Student: The target is a DUF5678 domain-containing protein from the DPANN group: MEQSQELELLNGFEKDSAWFHEHINKLRGEGFTGRFVAIKGSKPIASGEKMDSVIKEIEKIGENPSFIFIEFVHPEGYTLIL

The starting design is a 68-residue minibinder: METFQERFRRLISRAKARIEKYEGVPIEANEDLTREEVIEAIKEGFDSPDPEDAMIATLYRNALIILQ

Structure prediction before any mutation:
């Protein structure tokens, strides 16, 4: 398979996704609710209400947005749809 | 050998399963989009006031990055 680099990105993003959802309540308590948050090294490195703001912040700290996991911190109760 | 749509569907299906595992509820994200439709959905989702659209748009963005 030519996508060994793709597999490495997939594995990294899946790890970041798992960390994010496991810690989403902590992120809400830190004031990230309703914001896009960039994750690296199991911590937020940039955030914003608009994706464009997060991208610019990532670039300002010297990171490449094309390799950074970003997720939206949805309001509590959103994913508990009954 | 795989098409974009086959690879995208697999990535989104995995993401939906992972989120359901951690959050306990399913999410609705279309798995059968062309590359152009994915790009448009991302743009619309990032500007949407609906939290679900914003969340789905980030799933789509992460998938496009992987598929590059």
């Amino acid at each position: 398979m030519e996508q060994s680099q793709e597999l490495e990105l997939l594995n990294g993003f899946e790890k970041d996704s798992a960390w994010f959802h496991e810690h989403i309540n902590k992120l809400r308590g830190e004031g990230f609710t309703g914001r896009f948050v960039a994750i690296k090294g199991s911590k937020p490195i940039a955030s914003g209400e608009k994706m464009d703001s997060v991208i610019k912040e990532i670039e300002k700290i010297g990171e490449n947005p094309s390799f950074i996991f970003i997720e939206f911190v949805h309001p509590e109760g959103y994913t508990l749809i009954l | 050998m795989e098409t974009f749509q086959e690879r995208f569907r697999r990535l989104i299906s995995r993401a939906k399963a992972r989120i359901e595992k951690y959050e306990g509820v399913p999410i609705e994200a279309n798995e059968d989009l062309t590359r152009e439709e994915v790009i448009e959905a991302i743009k619309e989702g990032f500007d949407s006031p609906d939290p679900e659209d914003a969340m789905i748009a980030t799933l789509y963005r992460n998938a496009l990055i992987i598929l590059q």

Where do they meet?

Tutor: The structures and binding effects are all predictions and could be mistaken. Binder helix 1 follows the target's helix from E6 to H21. Helix 2 reaches the target's F36 and M51, while helix 3 covers its F13 and the strand from I70 to F72.

Student: In the first round, what is the expected outcome of V25I?

Tutor: Probably improved binding. The binder's loop valine rests against target T79, while the larger isoleucine only grazes T79 and H74. The benefit may be indirect: binder E23 gains contacts with target I24, R28 and H74, although contacts with target L10 and E6 are lost elsewhere. This becomes the working design.

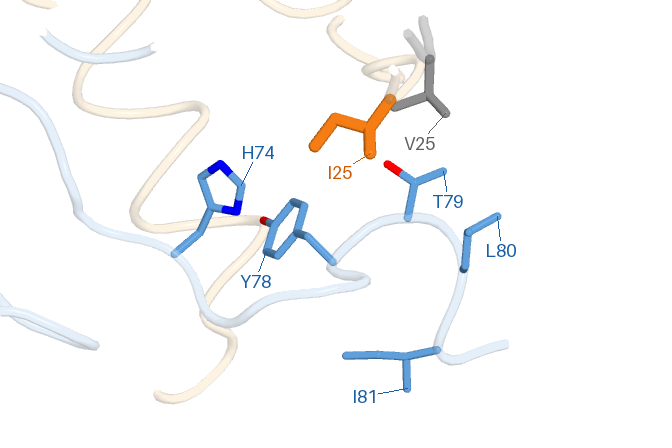
V25I near target H74, Y78 and T79, with the old side chain gray, the new one orange and target residues blue. The close-ups each come from a single predicted structure, whose polar contacts are dashed; only those that persist from model to model count as bonds in the text.

Student: Does P51G+A54I+L67E weaken or strengthen binding?

Tutor: It weakens predicted binding greatly, leaving no reliable placement for the binder. In helix 3, P51 and A54 normally meet target F72 and its neighbors, and L67 skims target E6. Glycine removes a ring, isoleucine adds branched bulk and glutamate could repel E6. Any of these might contribute.

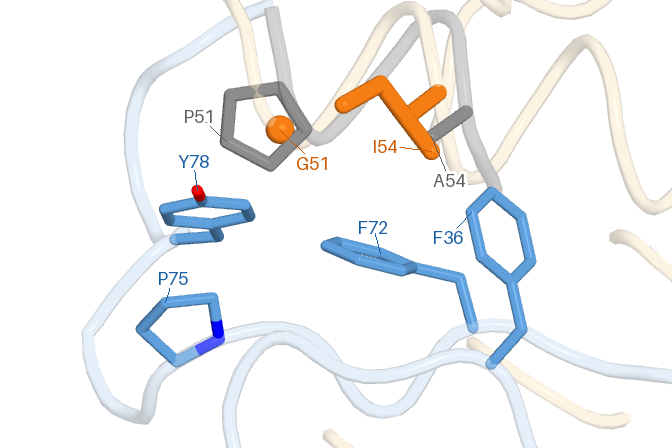
P51G and A54I beside target F36, F72, P75 and Y78.

Student: Is E23D an improvement?

Tutor: No, a large predicted regression. From helix 1, E23 hydrogen-bonds to target H21 and H74, touches I24 and forms a salt bridge with R28. Aspartate retains only H74. It has the same charge but is one carbon shorter, so reach appears to matter.

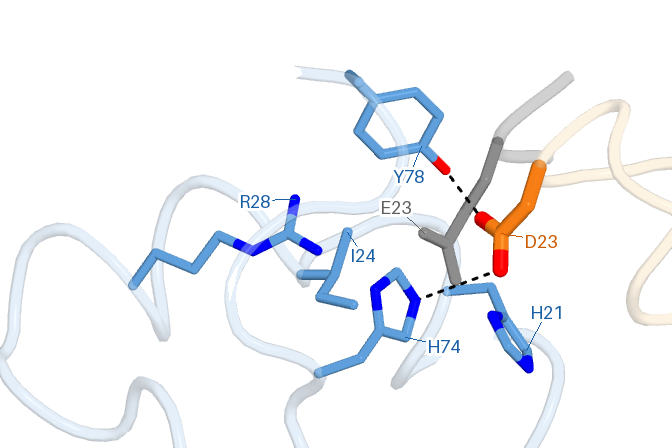
E23D among target H21, I24, R28 and H74.

Student: Does A54K+T58A+R61F weaken the interaction?

Tutor: No, the modelled interaction tightens greatly, and all three helix 3 replacements join the working design. K54 still meets target F36 and F72. A58 stays against target F36 and E71, without threonine's hydrogen bond. F61 trades arginine's bonds to the target backbone at P65 and I68 for contact with M51. Burying nonpolar surface may outweigh the lost hydrogen bonds, but no single replacement can take the credit.

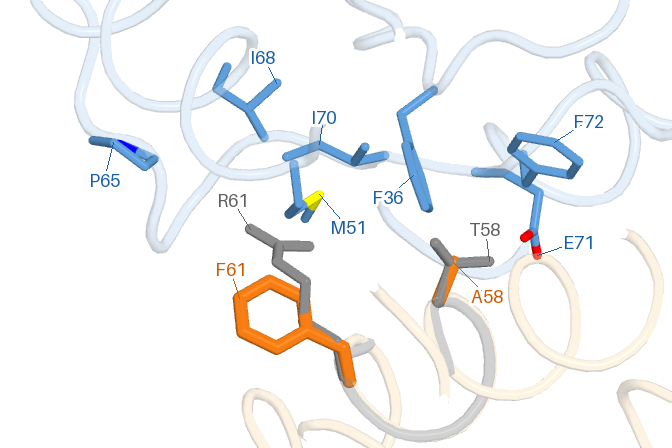
T58A and R61F with target F36, M51, P65, I68 and E71.

Student: True or false: with L59N+F61M+I66D, the binder no longer binds as well as the working design.

Tutor: True, it is predicted to bind far less well, and no trustworthy complex emerges. In the working design's helix 3, L59 brushes target E71, F61 meets M51, and I66 covers L10 and F13. Putting charged aspartate on that last, oily patch is a plausible cost, though the other replacements may also hurt.

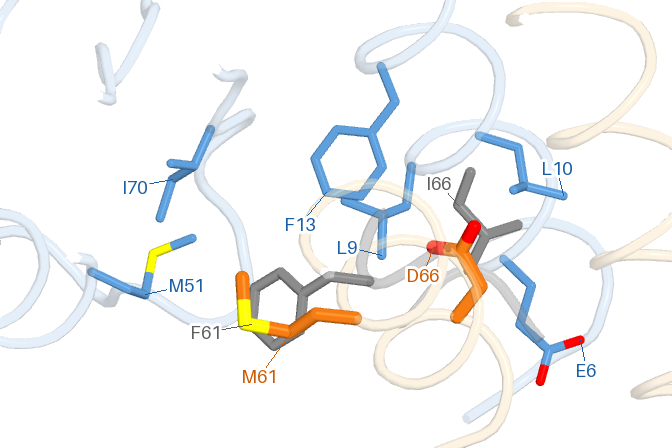
I66D and F61M with target L10, F13 and M51.

Student: What is expected from E23Q+M55V?

Tutor: Probably much diminished binding. V55 in helix 3 preserves methionine's contacts with target F72 and H74. Q23 keeps a hydrogen bond to target H21 but loses H74 and I24. Glutamine has glutamate's length, so charge may matter too, although valine's effect cannot be separated.

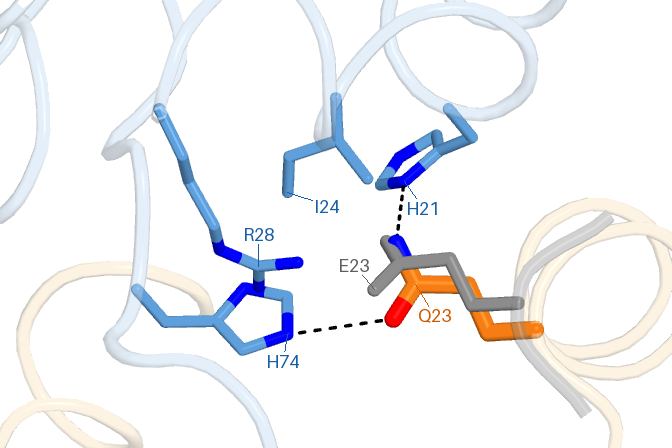
E23Q near target H21, I24, R28 and H74.

Student: Does Y22G+F46A+L59M weaken or strengthen binding?

Tutor: It weakens it, by prediction. Glycine in helix 1 gives up tyrosine's contacts with target A18, H21 and E22. Alanine in helix 2 keeps target M51 but loses F36. The binder shifts, bringing M59 against target L80 and L82, while binder R18 lets go of target S17. The new contacts apparently cannot make up for the missing rings.

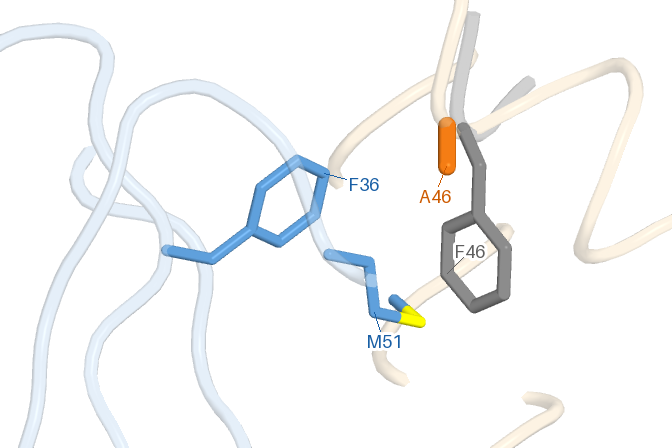
F46A beside target F36 and M51.

Student: Does E52G+I65N represent an improvement?

Tutor: Yes, a predicted improvement, and both replacements enter the working design. In helix 3, E52 has no lasting partner, whereas glycine just reaches target Y78. N65 keeps isoleucine's contact with target F13 and adds S66. A small amide may suit that polar edge, but the gain could come from either position.

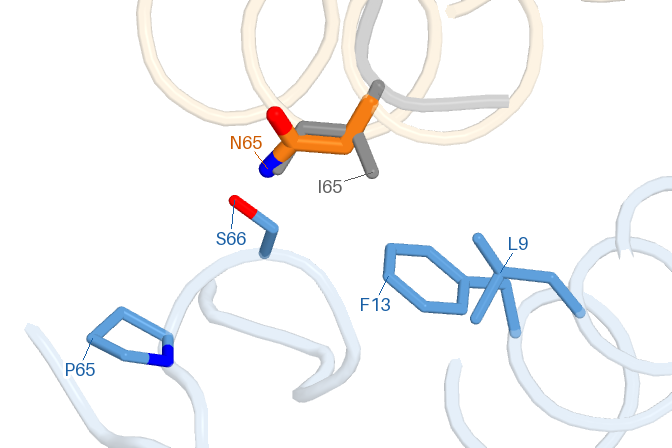
I65N with target L9, F13, P65 and S66.

Student: Does E23F+I25K+A58F weaken the interaction?

Tutor: Yes, severely in the prediction, and the bound arrangement becomes uncertain. F23 cannot reproduce glutamate's hydrogen bonds to target H21 and H74, K25 puts charge where isoleucine meets target T79, and F58 may crowd target F36 and E71. These remain possibilities, since the new contacts are unknown.

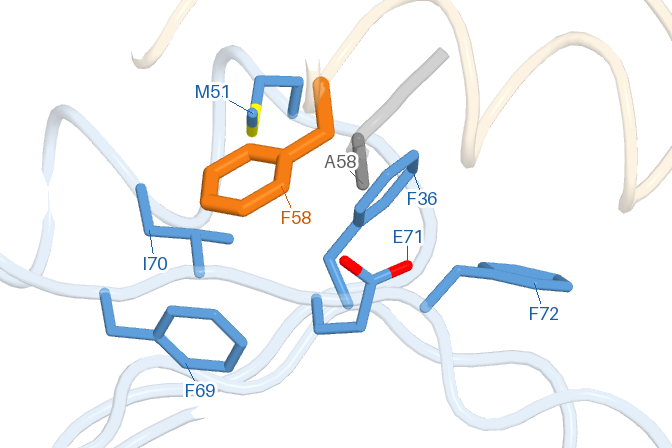
A58F amid target F36, I70, E71 and F72.

Student: True or false: E44K leaves the binder binding less well than the working design.

Tutor: False; it is expected to bind about as well. Neither side chain at this helix 2 position holds on to the target, which probably explains why reversing the charge matters little. The working design keeps E44.

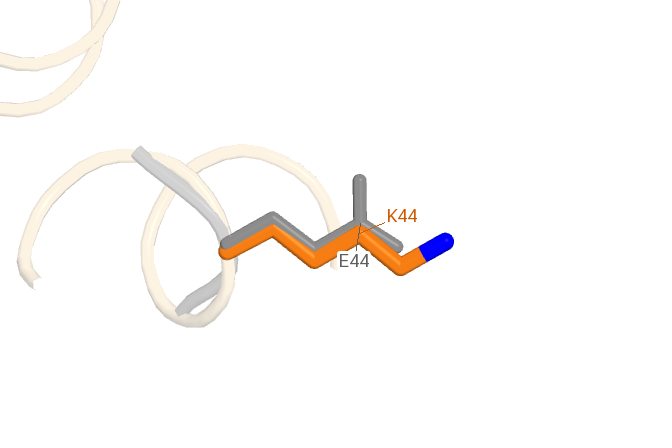
E44K, with no target residue close enough to be drawn.

Student: What is the expected outcome of N65Y?

Tutor: Probably much diminished binding. Tyrosine keeps target S66 but loses F13, and contacts gained elsewhere with target L10 and L80 do not compensate. The ring may be too large to settle where asparagine fits. A nearby aromatic residue does not guarantee stacking.

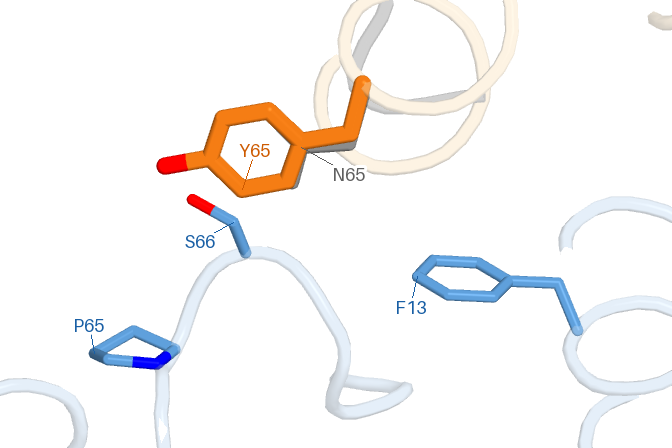
N65Y near target F13, P65 and S66.

Student: Does I19V+Y22E+F46S weaken or strengthen binding?

Tutor: Computed binding weakens. In helix 1, the shorter V19 loses target H21, while binder E22 hydrogen-bonds to H21 but gives up target A18 and E22. S46 still touches target F36 and M51 and bonds to the M51 backbone, and binder D47 pairs with target K50. These polar gains seem insufficient to replace the larger side chains' coverage.

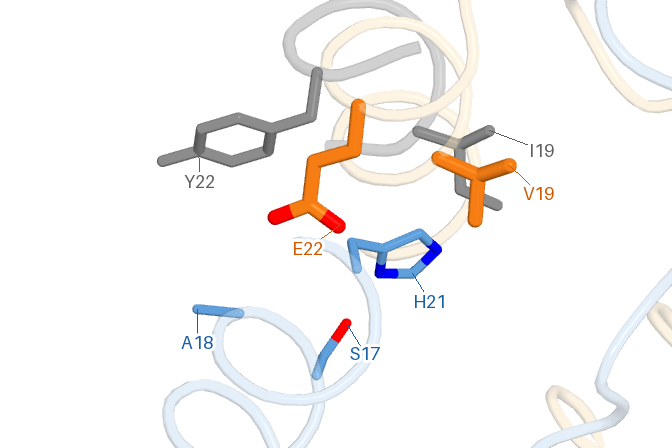
Y22E and I19V by target S17, A18 and H21, with the old binder laid onto the new pose.

Student: Is E37Q+F46S an improvement?

Tutor: No, a predicted regression. Position 37 in helix 2 has no persistent target contact either way, making F46S the likelier cause. Serine bonds to the backbone of target M51 but here loses F36, and several helix 1 contacts disappear too. That patch seems to prefer a hydrophobic ring.

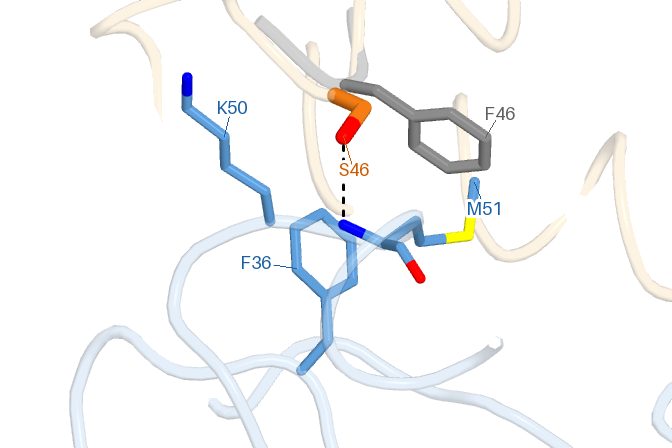
F46S with target F36, K50 and M51.

Student: Does N62L weaken the interaction?

Tutor: No, the modelled interaction is essentially unaffected. In helix 3, leucine keeps target F13 and F69 but cannot make asparagine's hydrogen bond to the I70 backbone. Its similar size, or new contacts from binder I27 and E28 to target L80 and I81, may compensate. N62 stays.

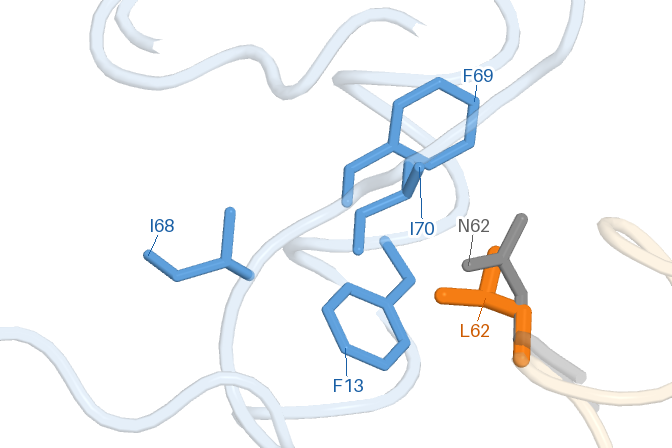
N62L beside target F13, F69 and I70.

Student: True or false: with L59V, binding falls below that of the working design.

Tutor: False; predicted binding is about the same. Both side chains only skim target E71 from helix 3, so shortening this one seems to cost little, even though binder A58 loses target F36. L59 stays.

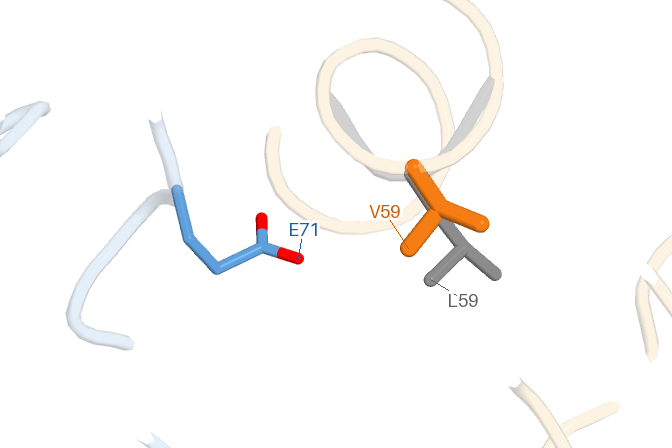
L59V next to target E71.

Student: What is expected from Y22E+E28P+F46S?

Tutor: Probably diminished binding. Binder E22 retains only target H21, and S46 has just a hydrogen bond to the target's M51 backbone. In the loop, proline meets target L80, where glutamate only grazes L82. Binder R18 also loses its salt bridge to target E14. Removing both rings is again a plausible cause, though proline's share is unknown.

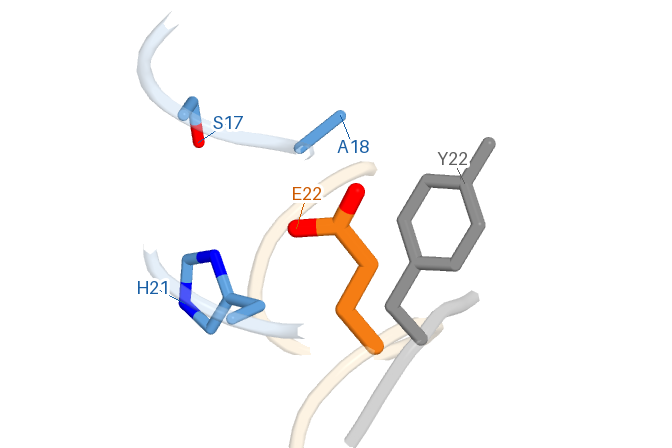
Y22E near target S17, A18 and H21, with the old binder laid onto the new pose.

Student: Does R18A+I25V+N65I weaken or strengthen binding?

Tutor: It weakens predicted binding greatly. R18 lies along the target helix, forming a salt bridge with its E14 and a hydrogen bond with its S17, and alanine reaches neither. Position 25 moves from target T79 to L80, and I65 loses target F13. Losing arginine looks costly, but the other replacements undo changes from favorable rounds, so the cause may be shared.

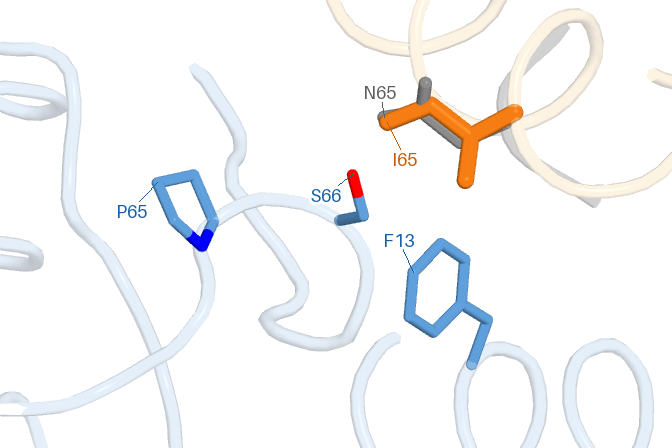
N65I beside target F13, P65 and S66.

Student: Which design comes out best overall?

Tutor: The working design from round eight, carrying V25I+E52G+A54K+T58A+R61F+I65N. It is predicted to bind far better than the start, with a confidently modelled interface.

Its sequence is: METFQERFRRLISRAKARIEKYEGIPIEANEDLTREEVIEAIKEGFDSPDPGDKMIAALYFNALNILQ

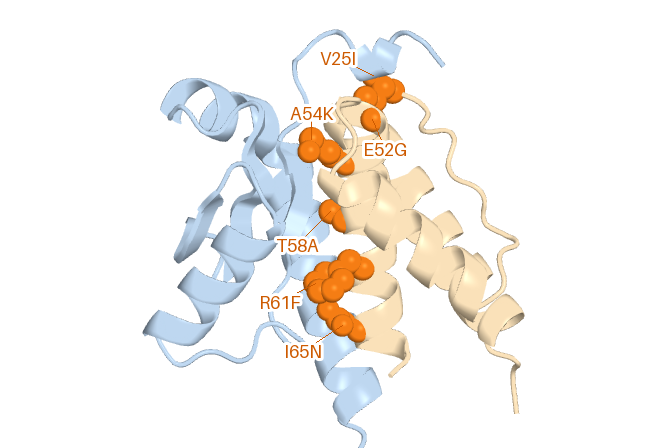
The whole final complex, with the target pale blue, the binder pale orange and side chains that differ from the start as orange spheres.

Student: What does this target want from a binder?

Tutor: On helix 1, the predictions favor long side chains with polar tips. The clearest case is glutamate at 23, spanning target H21 and H74. Arginine at 18 for target E14 and S17, and tyrosine at 22 over target A18 and H21, also look valuable, though that evidence comes from combined replacements. In the following loop, isoleucine is favored over valine at 25.

Around target F36 and M51, they favor nonpolar coverage: phenylalanine at binder position 46, with K54, A58 and F61 as a set. Near target F13, they favor compact asparagine at 65 and hydrophobic isoleucine at 66, while 62 accepts asparagine or leucine. Positions 44 and 59 tolerate lysine and valine, respectively.

The predictions argue against shortening binder E23 or putting tyrosine at 65. Less directly, they discourage neutralizing E23, truncating R18, placing charge at 66, and trading the rings at 22 and 46 for smaller side chains, even ones that add a hydrogen bond.